# Nanobody variants against a Blautia CatA-like O-acetyltransferase

The target was a CatA-like O-acetyltransferase from Blautia.

Target sequence: TGIYEYFNSLAYPYVGVTVTVDITALLAFIRAKKLPFFLTICYCVSRAANQVSEFKQRILNNQIVEYDYCLTSHAVALSDGTYCYCDLDSNLSFDDYISYAAREQEKAKQQNSINEEEDDILGKIFISTIPWISYTALINPTPVPADSNPRITWGKYFMQNNKVLLPISVLCHHALIDGLHISKFYEFLDKEIITIIR

Starting nanobody, numbered sequentially along the chain: EVQLVESGGGLVQPGGSLTLSCAASGFISSLKFMAWYRQAPGKKRELVAGIYKNGGALYADSVKGRFTISRDNAKNSVYLQMNSLRAEDTAVYYCAATRSRRRRSEPSFEYWGQGTLVTVSS

Predicted structure:
Amino acid sequence: TGIYEYFNSLAYPYVGVTVTVDITALLAFIRAKKLPFFLTICYCVSRAANQVSEFKQRILNNQIVEYDYCLTSHAVALSDGTYCYCDLDSNLSFDDYISYAAREQEKAKQQNSINEEEDDILGKIFISTIPWISYTALINPTPVPADSNPRITWGKYFMQNNKVLLPISVLCHHALIDGLHISKFYEFLDKEIITIIR
Amino acid sequence: EVQLVESGGGLVQPGGSLTLSCAASGFISSLKFMAWYRQAPGKKRELVAGIYKNGGALYADSVKGRFTISRDNAKNSVYLQMNSLRAEDTAVYYCAATRSRRRRSEPSFEYWGQGTLVTVSS
């Protein structure tokens, strides 16, 4: 509790890393099957995050709670230059997810940007991308007061030494998640990638 | 006017199980988030479990793996299945509900039940 109370008291209580993930085989699979790149990565990171208990934990009323399964949430650009959110459940087989997620994205694009109904935001894993930049480090904007939702972002993949590498970043509340938990996320991510290629 | 009525409390031995039920009555259109809280004598009231209308559930660390929350949206009812009960689970359990869930803020519950006593004792 002392460590929890210390980090929860900080103005910026987050910890984050960027790791270049080898997606050589995954990209080849995506191209061969003509799969959507964004949704494929989204599935993998979502499944990996949901296998780490601490990525499913949140701070609610100064109490630690844990979700059974966390959905991802990402912004979808609308034709009027505004955004709405698309929430996706990855607790599905990859094949079922891809068709489901494609439908959810199209549904989100058909919505107007005004949705006044409140949603379950606390349980979301926030997804974003910077598809134009093969970045090496990322600094996220965060709210004040801090939220406890994990954030996962990826950039533009690049070639290096005959590998295709994708920079994938996580940003987490340090009262809940430390470096060991982050390392397990990346281990599970590699396993999820292998699983869907088969 | 919404009223929440809990039932299912009682005396149970350590390791035993109980199911708590909470039914909402009155003129309500939708309850977005329903939760169970508990309060032991001399202790602060604490969240036990909560569940959103879409079925997303969350649990306090102390009960994760032992308790399961579920809801029936048609009846505006929420249930708490409590397994592997321990002496420290002894408390009055309260049902709480709200029609809205503020984004990135602590929940503000509009409706509370009267409570049902659960005693875990050998």

All structures and binding effects described here were predicted by a model, and none was measured in a laboratory.

## 1. L58D

The CDR2 mutation L58D had a strongly negative predicted effect relative to the starting design, which remained the parent. Binder L58 had rested against target V65 and Y67, whereas the aspartate candidate could not be placed on the target with confidence. A short, charged side chain probably suited this hydrophobic patch poorly, since burying a carboxylate means stripping away its water.

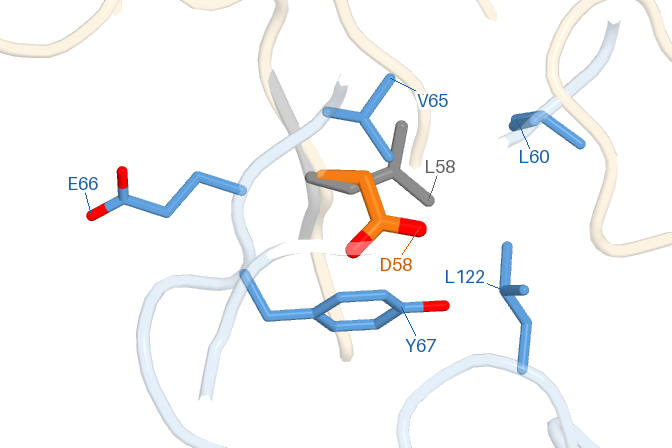
L58D laid onto the parent's pose, with the old side chain in gray, the new one in orange and target residues, including V65 and Y67, in blue. In every panel, a dashed line is a polar contact in that particular model; only those that persist from model to model count as bonds in the text.

## 2. E106S

For E106S in CDR3, the predicted effect was neutral, and the parent was kept. The glutamate had leaned on target N61, while serine found no lasting partner. That contact apparently contributed little.

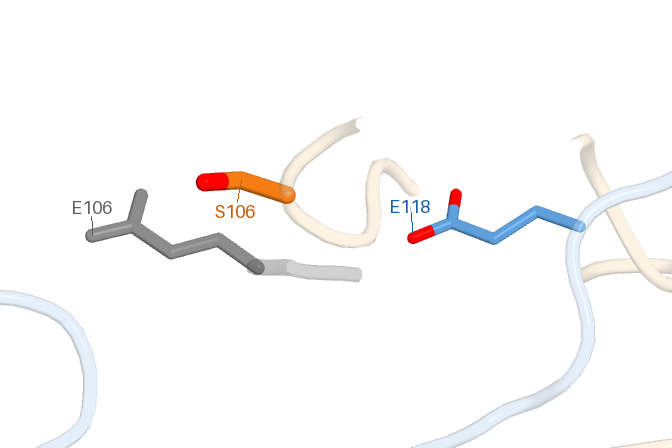
E106S near target E118, with the parent laid onto the candidate's pose.

## 3. K32Y

K32Y in CDR1 gave a positive predicted effect and was carried forward. The lysine's salt bridge to target E117 gave way to a tyrosine lying against target D119. Although this stretch of the target is acidic, exposed salt bridges often earn little because water competes for both charges, and a broad ring may have fitted the surface better.

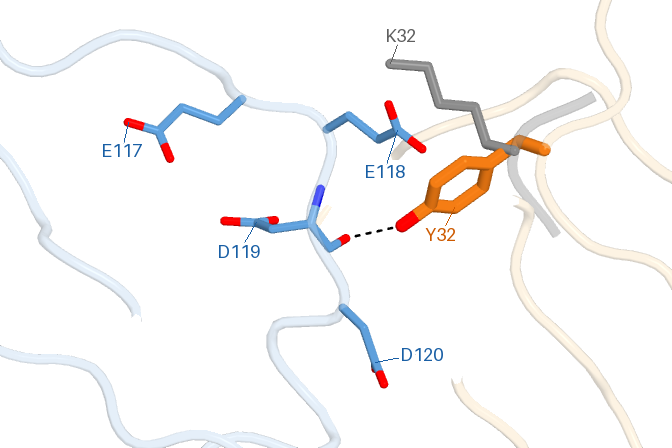
K32Y beside target E117, E118, D119 and D120.

## 4. P107L

With P107L in CDR3, the predicted effect was positive, making this candidate the parent. Proline had only grazed target L60 and N61. Leucine settled against L60 and hydrogen-bonded to N61 through its backbone, while binder R101 gained a salt bridge to target D119. Proline restricts the backbone and lacks an amide hydrogen, so the benefit could have come from freeing the main chain as well as from hydrophobic contact.

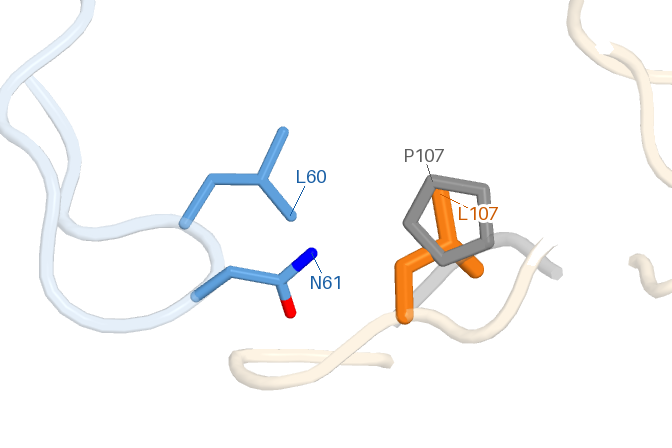
P107L next to target L60 and N61.

## 5. Y32W

Enlarging the CDR1 ring through Y32W was neutral in its predicted effect, so tyrosine stayed. Y32 had contacted target D119 and hydrogen-bonded to the backbone of D120, whereas tryptophan merely brushed target E118.

Elsewhere, binder K64 switched its salt bridge from target D68 to E66, binder R103 met target Y85, and binder L107 lost its hydrogen bond to target N61. These gains and losses may have roughly cancelled.

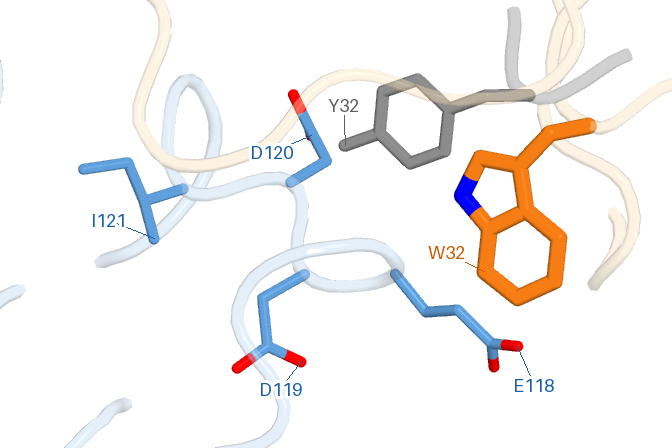
Y32W with target E118, D119, D120 and I121.

## 6. L58K, Y59N, R101K and L107T

This candidate combined L58K and Y59N in CDR2 with R101K and L107T in CDR3, and the predicted effect was strongly negative. It had no reliable modelled placement and was dropped.

In the parent, L58 had covered target V65 and Y67, and Y59 had paired backbones with target E66 while touching D68. Binder R101 had formed a salt bridge to target D119, and L107 had engaged target L60 and N61. Making both leucines more polar was a plausible cause, but no single mutation could be blamed.

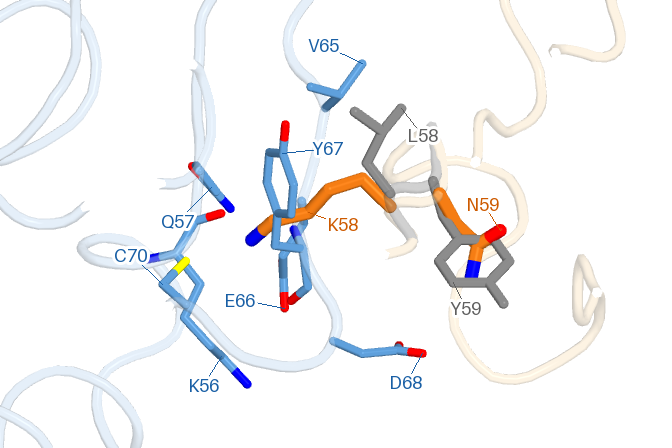
L58K and Y59N laid onto the parent's pose, near target residues including V65, E66, Y67 and D68.

## 7. L107V

The predicted effect of L107V was positive, and valine entered the parent. Both side chains sat against target L60, and both residues made the backbone hydrogen bond to N61, so the contacts did not explain the gain. Valine's branching close to the backbone may have steadied this particular version of CDR3.

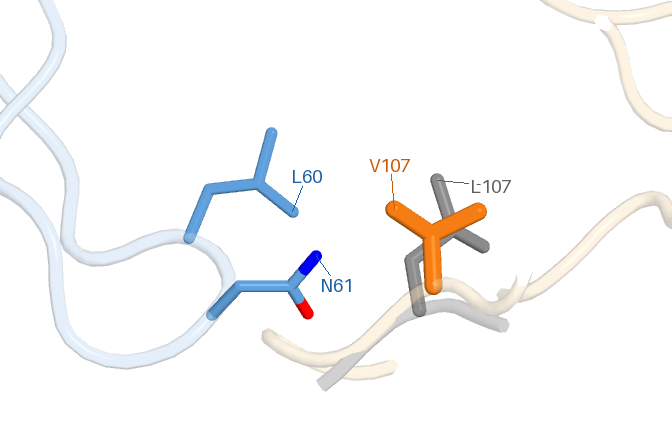
L107V alongside target L60 and N61.

## 8. Y52F, G55Y, R103S and E106D

Y52F and G55Y in CDR2, together with R103S and E106D in CDR3, produced a positive predicted effect. All four were carried forward.

Lacking the hydroxyl, F52 lost the hydrogen bonds to target Y67 and D120 but still lay against both. Y55 reached target L71, where glycine had made no stable contact. Binder position 103 went from skimming target E117, E118 and I121 to skimming I121 and L122, and position 106 stayed at the fringe of target L60 and N61. The added hydrophobic contact may have helped, though it was never tested alone.

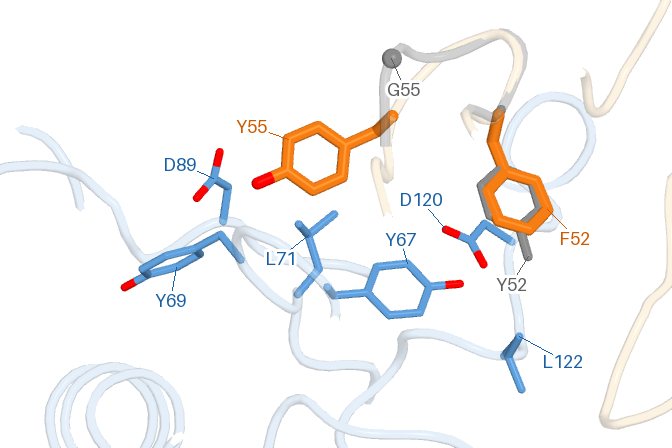
Y52F and G55Y among target residues including Y67, L71 and D120.

## 9. Y32N, F52N and S103Y

One mutation in each CDR, Y32N, F52N and S103Y, added up to a positive predicted effect, and the candidate became the parent.

By then Y32 had only light contact with target E117 and E118, and N32 had no consistent partner. N52 gave up the ring's contact with target Y67, but stayed against D120 and hydrogen-bonded to it. Y103 also settled on D120, replacing serine's slight contact with target I121 and L122. Elsewhere, binder Y55 left target L71, and binder L58 lost a contact with target L60.

An amide can donate a hydrogen bond to a carboxylate, so a better fit around D120 was a reasonable explanation, although the credit belonged to the set.

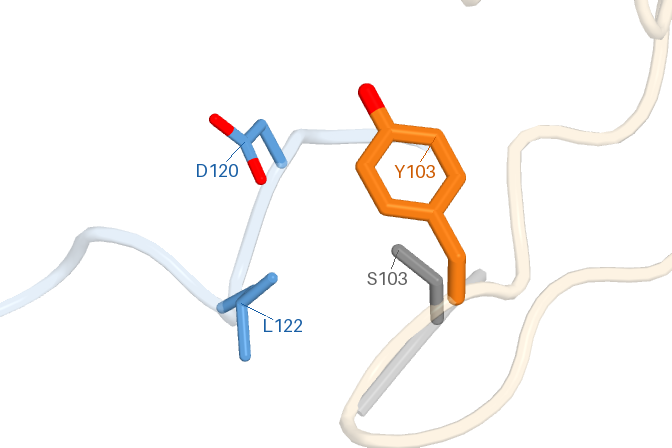
S103Y beside target D120 and L122.

## 10. S105E

S105E in CDR3 had an essentially neutral predicted effect and was not kept. Glutamate preserved the main-chain hydrogen bond with target N61, and added contact with target D147 and hydrogen bonds to S148. The cost of ordering and partly desolvating a flexible, charged side chain may have offset those additions.

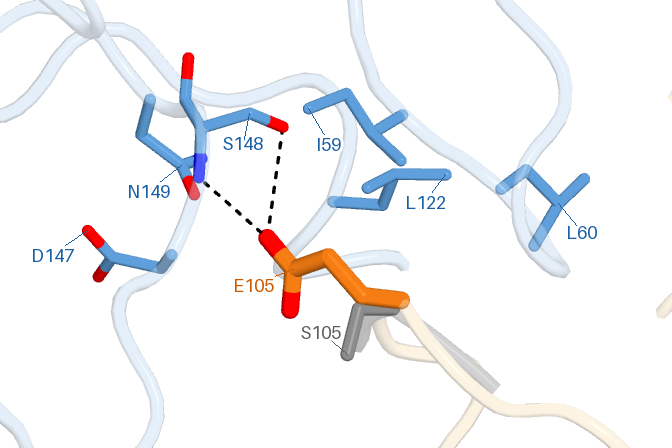
S105E with nearby target residues, including L60, D147 and S148.

## 11. N52Y

When N52Y restored the original CDR2 residue, the predicted effect was strongly negative, and asparagine was retained. Tyrosine touched and hydrogen-bonded to both target Y67 and D120, where asparagine had engaged only D120. However, binder R104 lost its contact with target I121, and binder V107 came away from target L60.

Earlier parents had accommodated Y52, so the penalty probably depended on the surrounding mutations. With Y103 now also at D120, a second ring may have displaced CDR3.

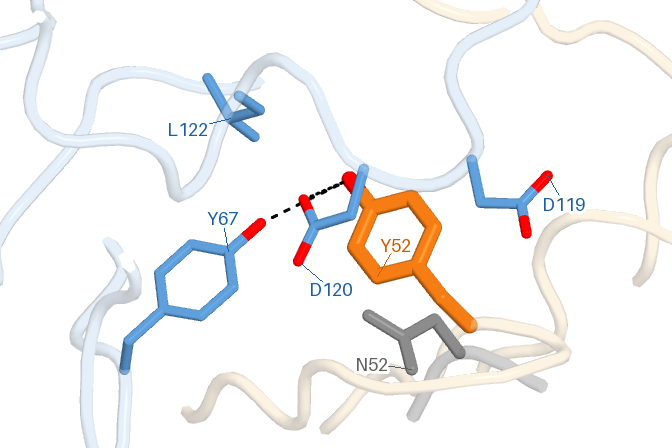
N52Y near target Y67, D119, D120 and L122.

## 12. V107L

Returning to leucine with V107L left the predicted effect neutral, and the parent was unchanged. The backbone hydrogen bond to target N61 survived, but neither binder position 107 nor F33 still rested on target L60. Valine's advantage in candidate 7 thus seemed to depend on context, and the contacts did not show why these losses were tolerated.

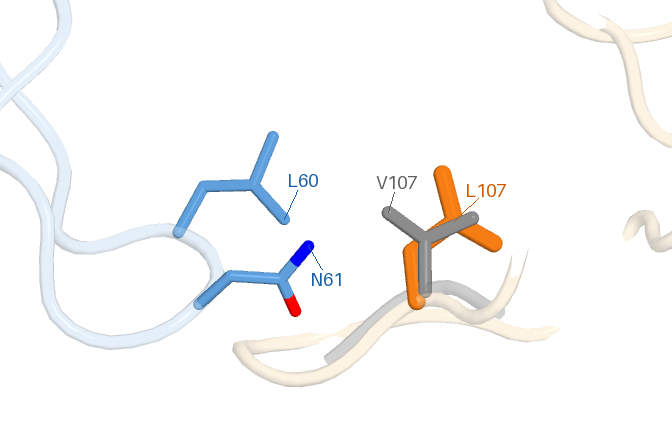
V107L by target L60 and N61.

## 13. V107H

A strongly negative predicted effect followed from V107H, which was discarded. Histidine kept neither valine's contact with target L60 nor its hydrogen bond to N61. Binder F33 also lost target L60, and binder R104 lost target I121. A polar, rigid ring probably could not sit where the aliphatic residues had, and the contrast with leucine suggested that the backbone bond mattered.

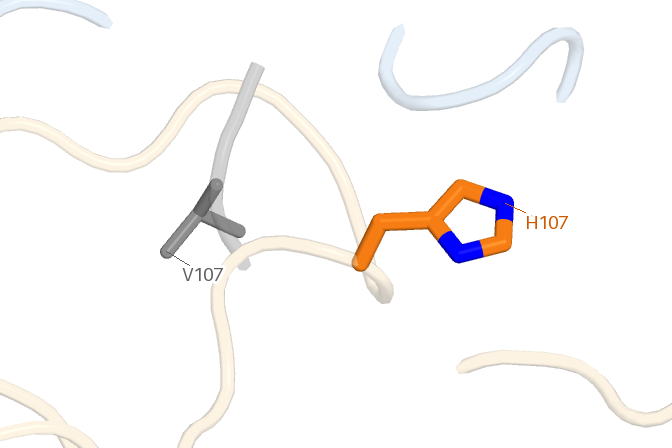
V107H with the parent laid onto the candidate's pose, and no target residue near enough to be drawn.

## 14. D106E

The predicted effect of D106E was neutral, so aspartate stayed. Either acid made only glancing contact with target L60 and N61. Together with E106S, this suggested a tolerant position at the edge of the interface.

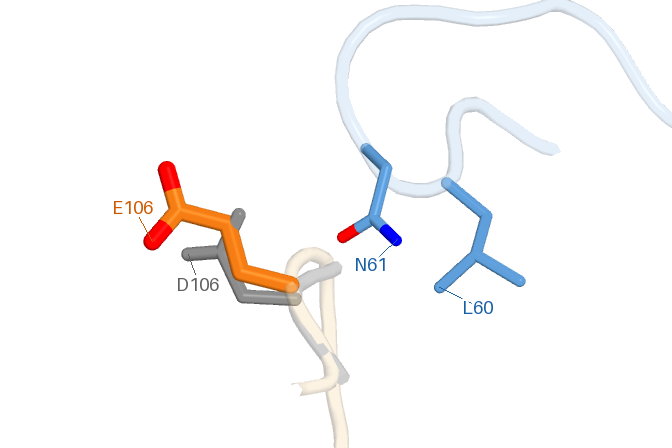
D106E with target L60 and N61.

## 15. N52Y, S105D and V107T

Combining N52Y in CDR2 with S105D and V107T in CDR3 had a strongly negative predicted effect, and the parent stood. Y52 kept a hydrogen bond to target D120 and added contact with Y67. D105 lost the main-chain bond to target N61 and only brushed that region, T107 held neither L60 nor N61, and binder F33 also left L60.

Gains elsewhere did not compensate: binder Y55 reached target L71, and the backbones of binder A57 and D61 made new hydrogen bonds to target D68 and I64, respectively. Because N52Y alone had already been very costly, the roles of the other two mutations remained uncertain.

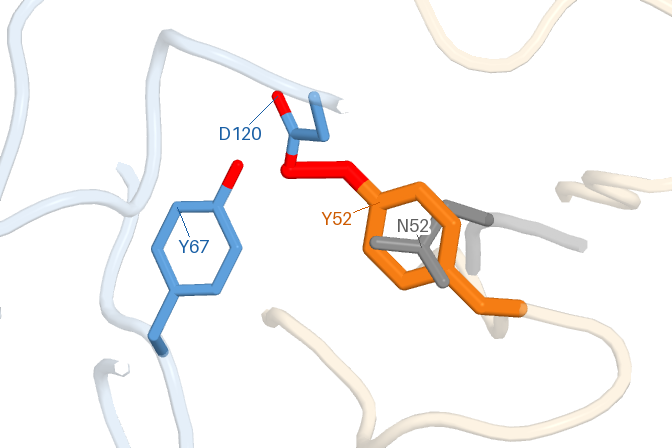
N52Y beside target Y67 and D120.

## The best design and what the predictions favored

Candidate 9 was the best overall and ranked far above the start in the predictions. It carried K32N, Y52N, G55Y, R103Y, E106D and P107V, and its interface was modelled with confidence.

Final sequence: EVQLVESGGGLVQPGGSLTLSCAASGFISSLNFMAWYRQAPGKKRELVAGINKNYGALYADSVKGRFTISRDNAKNSVYLQMNSLRAEDTAVYYCAATRSRRYRSDVSFEYWGQGTLVTVSS

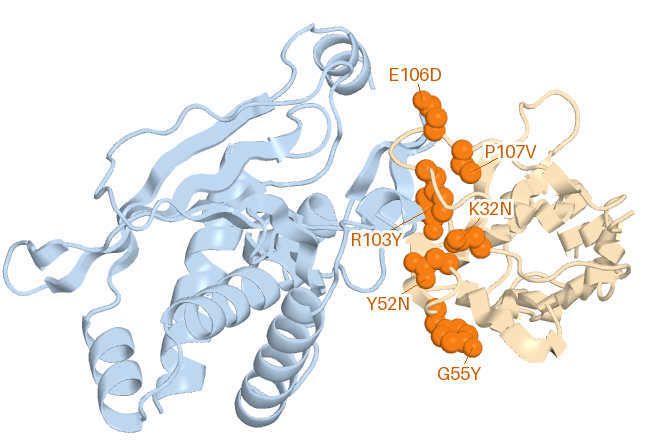
The final complex, with the target in pale blue, the binder in pale orange and side chains that differ from the start as orange spheres.

Along target V65 to D68, the predictions favored backbone pairing supported by a hydrophobic side chain. Binder A57 and Y59 bonded to the main chain of target D68 and E66, binder L58 covered target V65 and Y67, and binder K64 supplied a positive charge for D68.

At target L60 and N61, they favored valine or leucine at binder position 107, with backbone hydrogen bonds from positions 105 and 107. Binder position 106 accepted serine or either acid.

Around target E117 to I121, the favored arrangement was a small hydrogen-bonding residue at binder position 52 together with Y103, both against target D120. Binder R101, R102 and R104 lay against target E118, E117 and I121, respectively, with R102 forming a salt bridge, though none of these arginines was varied alone.

The changes to avoid in the binder, according to the predictions, were a charged residue such as aspartate at 58, histidine at 107, and tyrosine at 52 in the final background. Extra contacts elsewhere did not rescue a candidate whose CDR3 had lost its hold on target L60 and N61.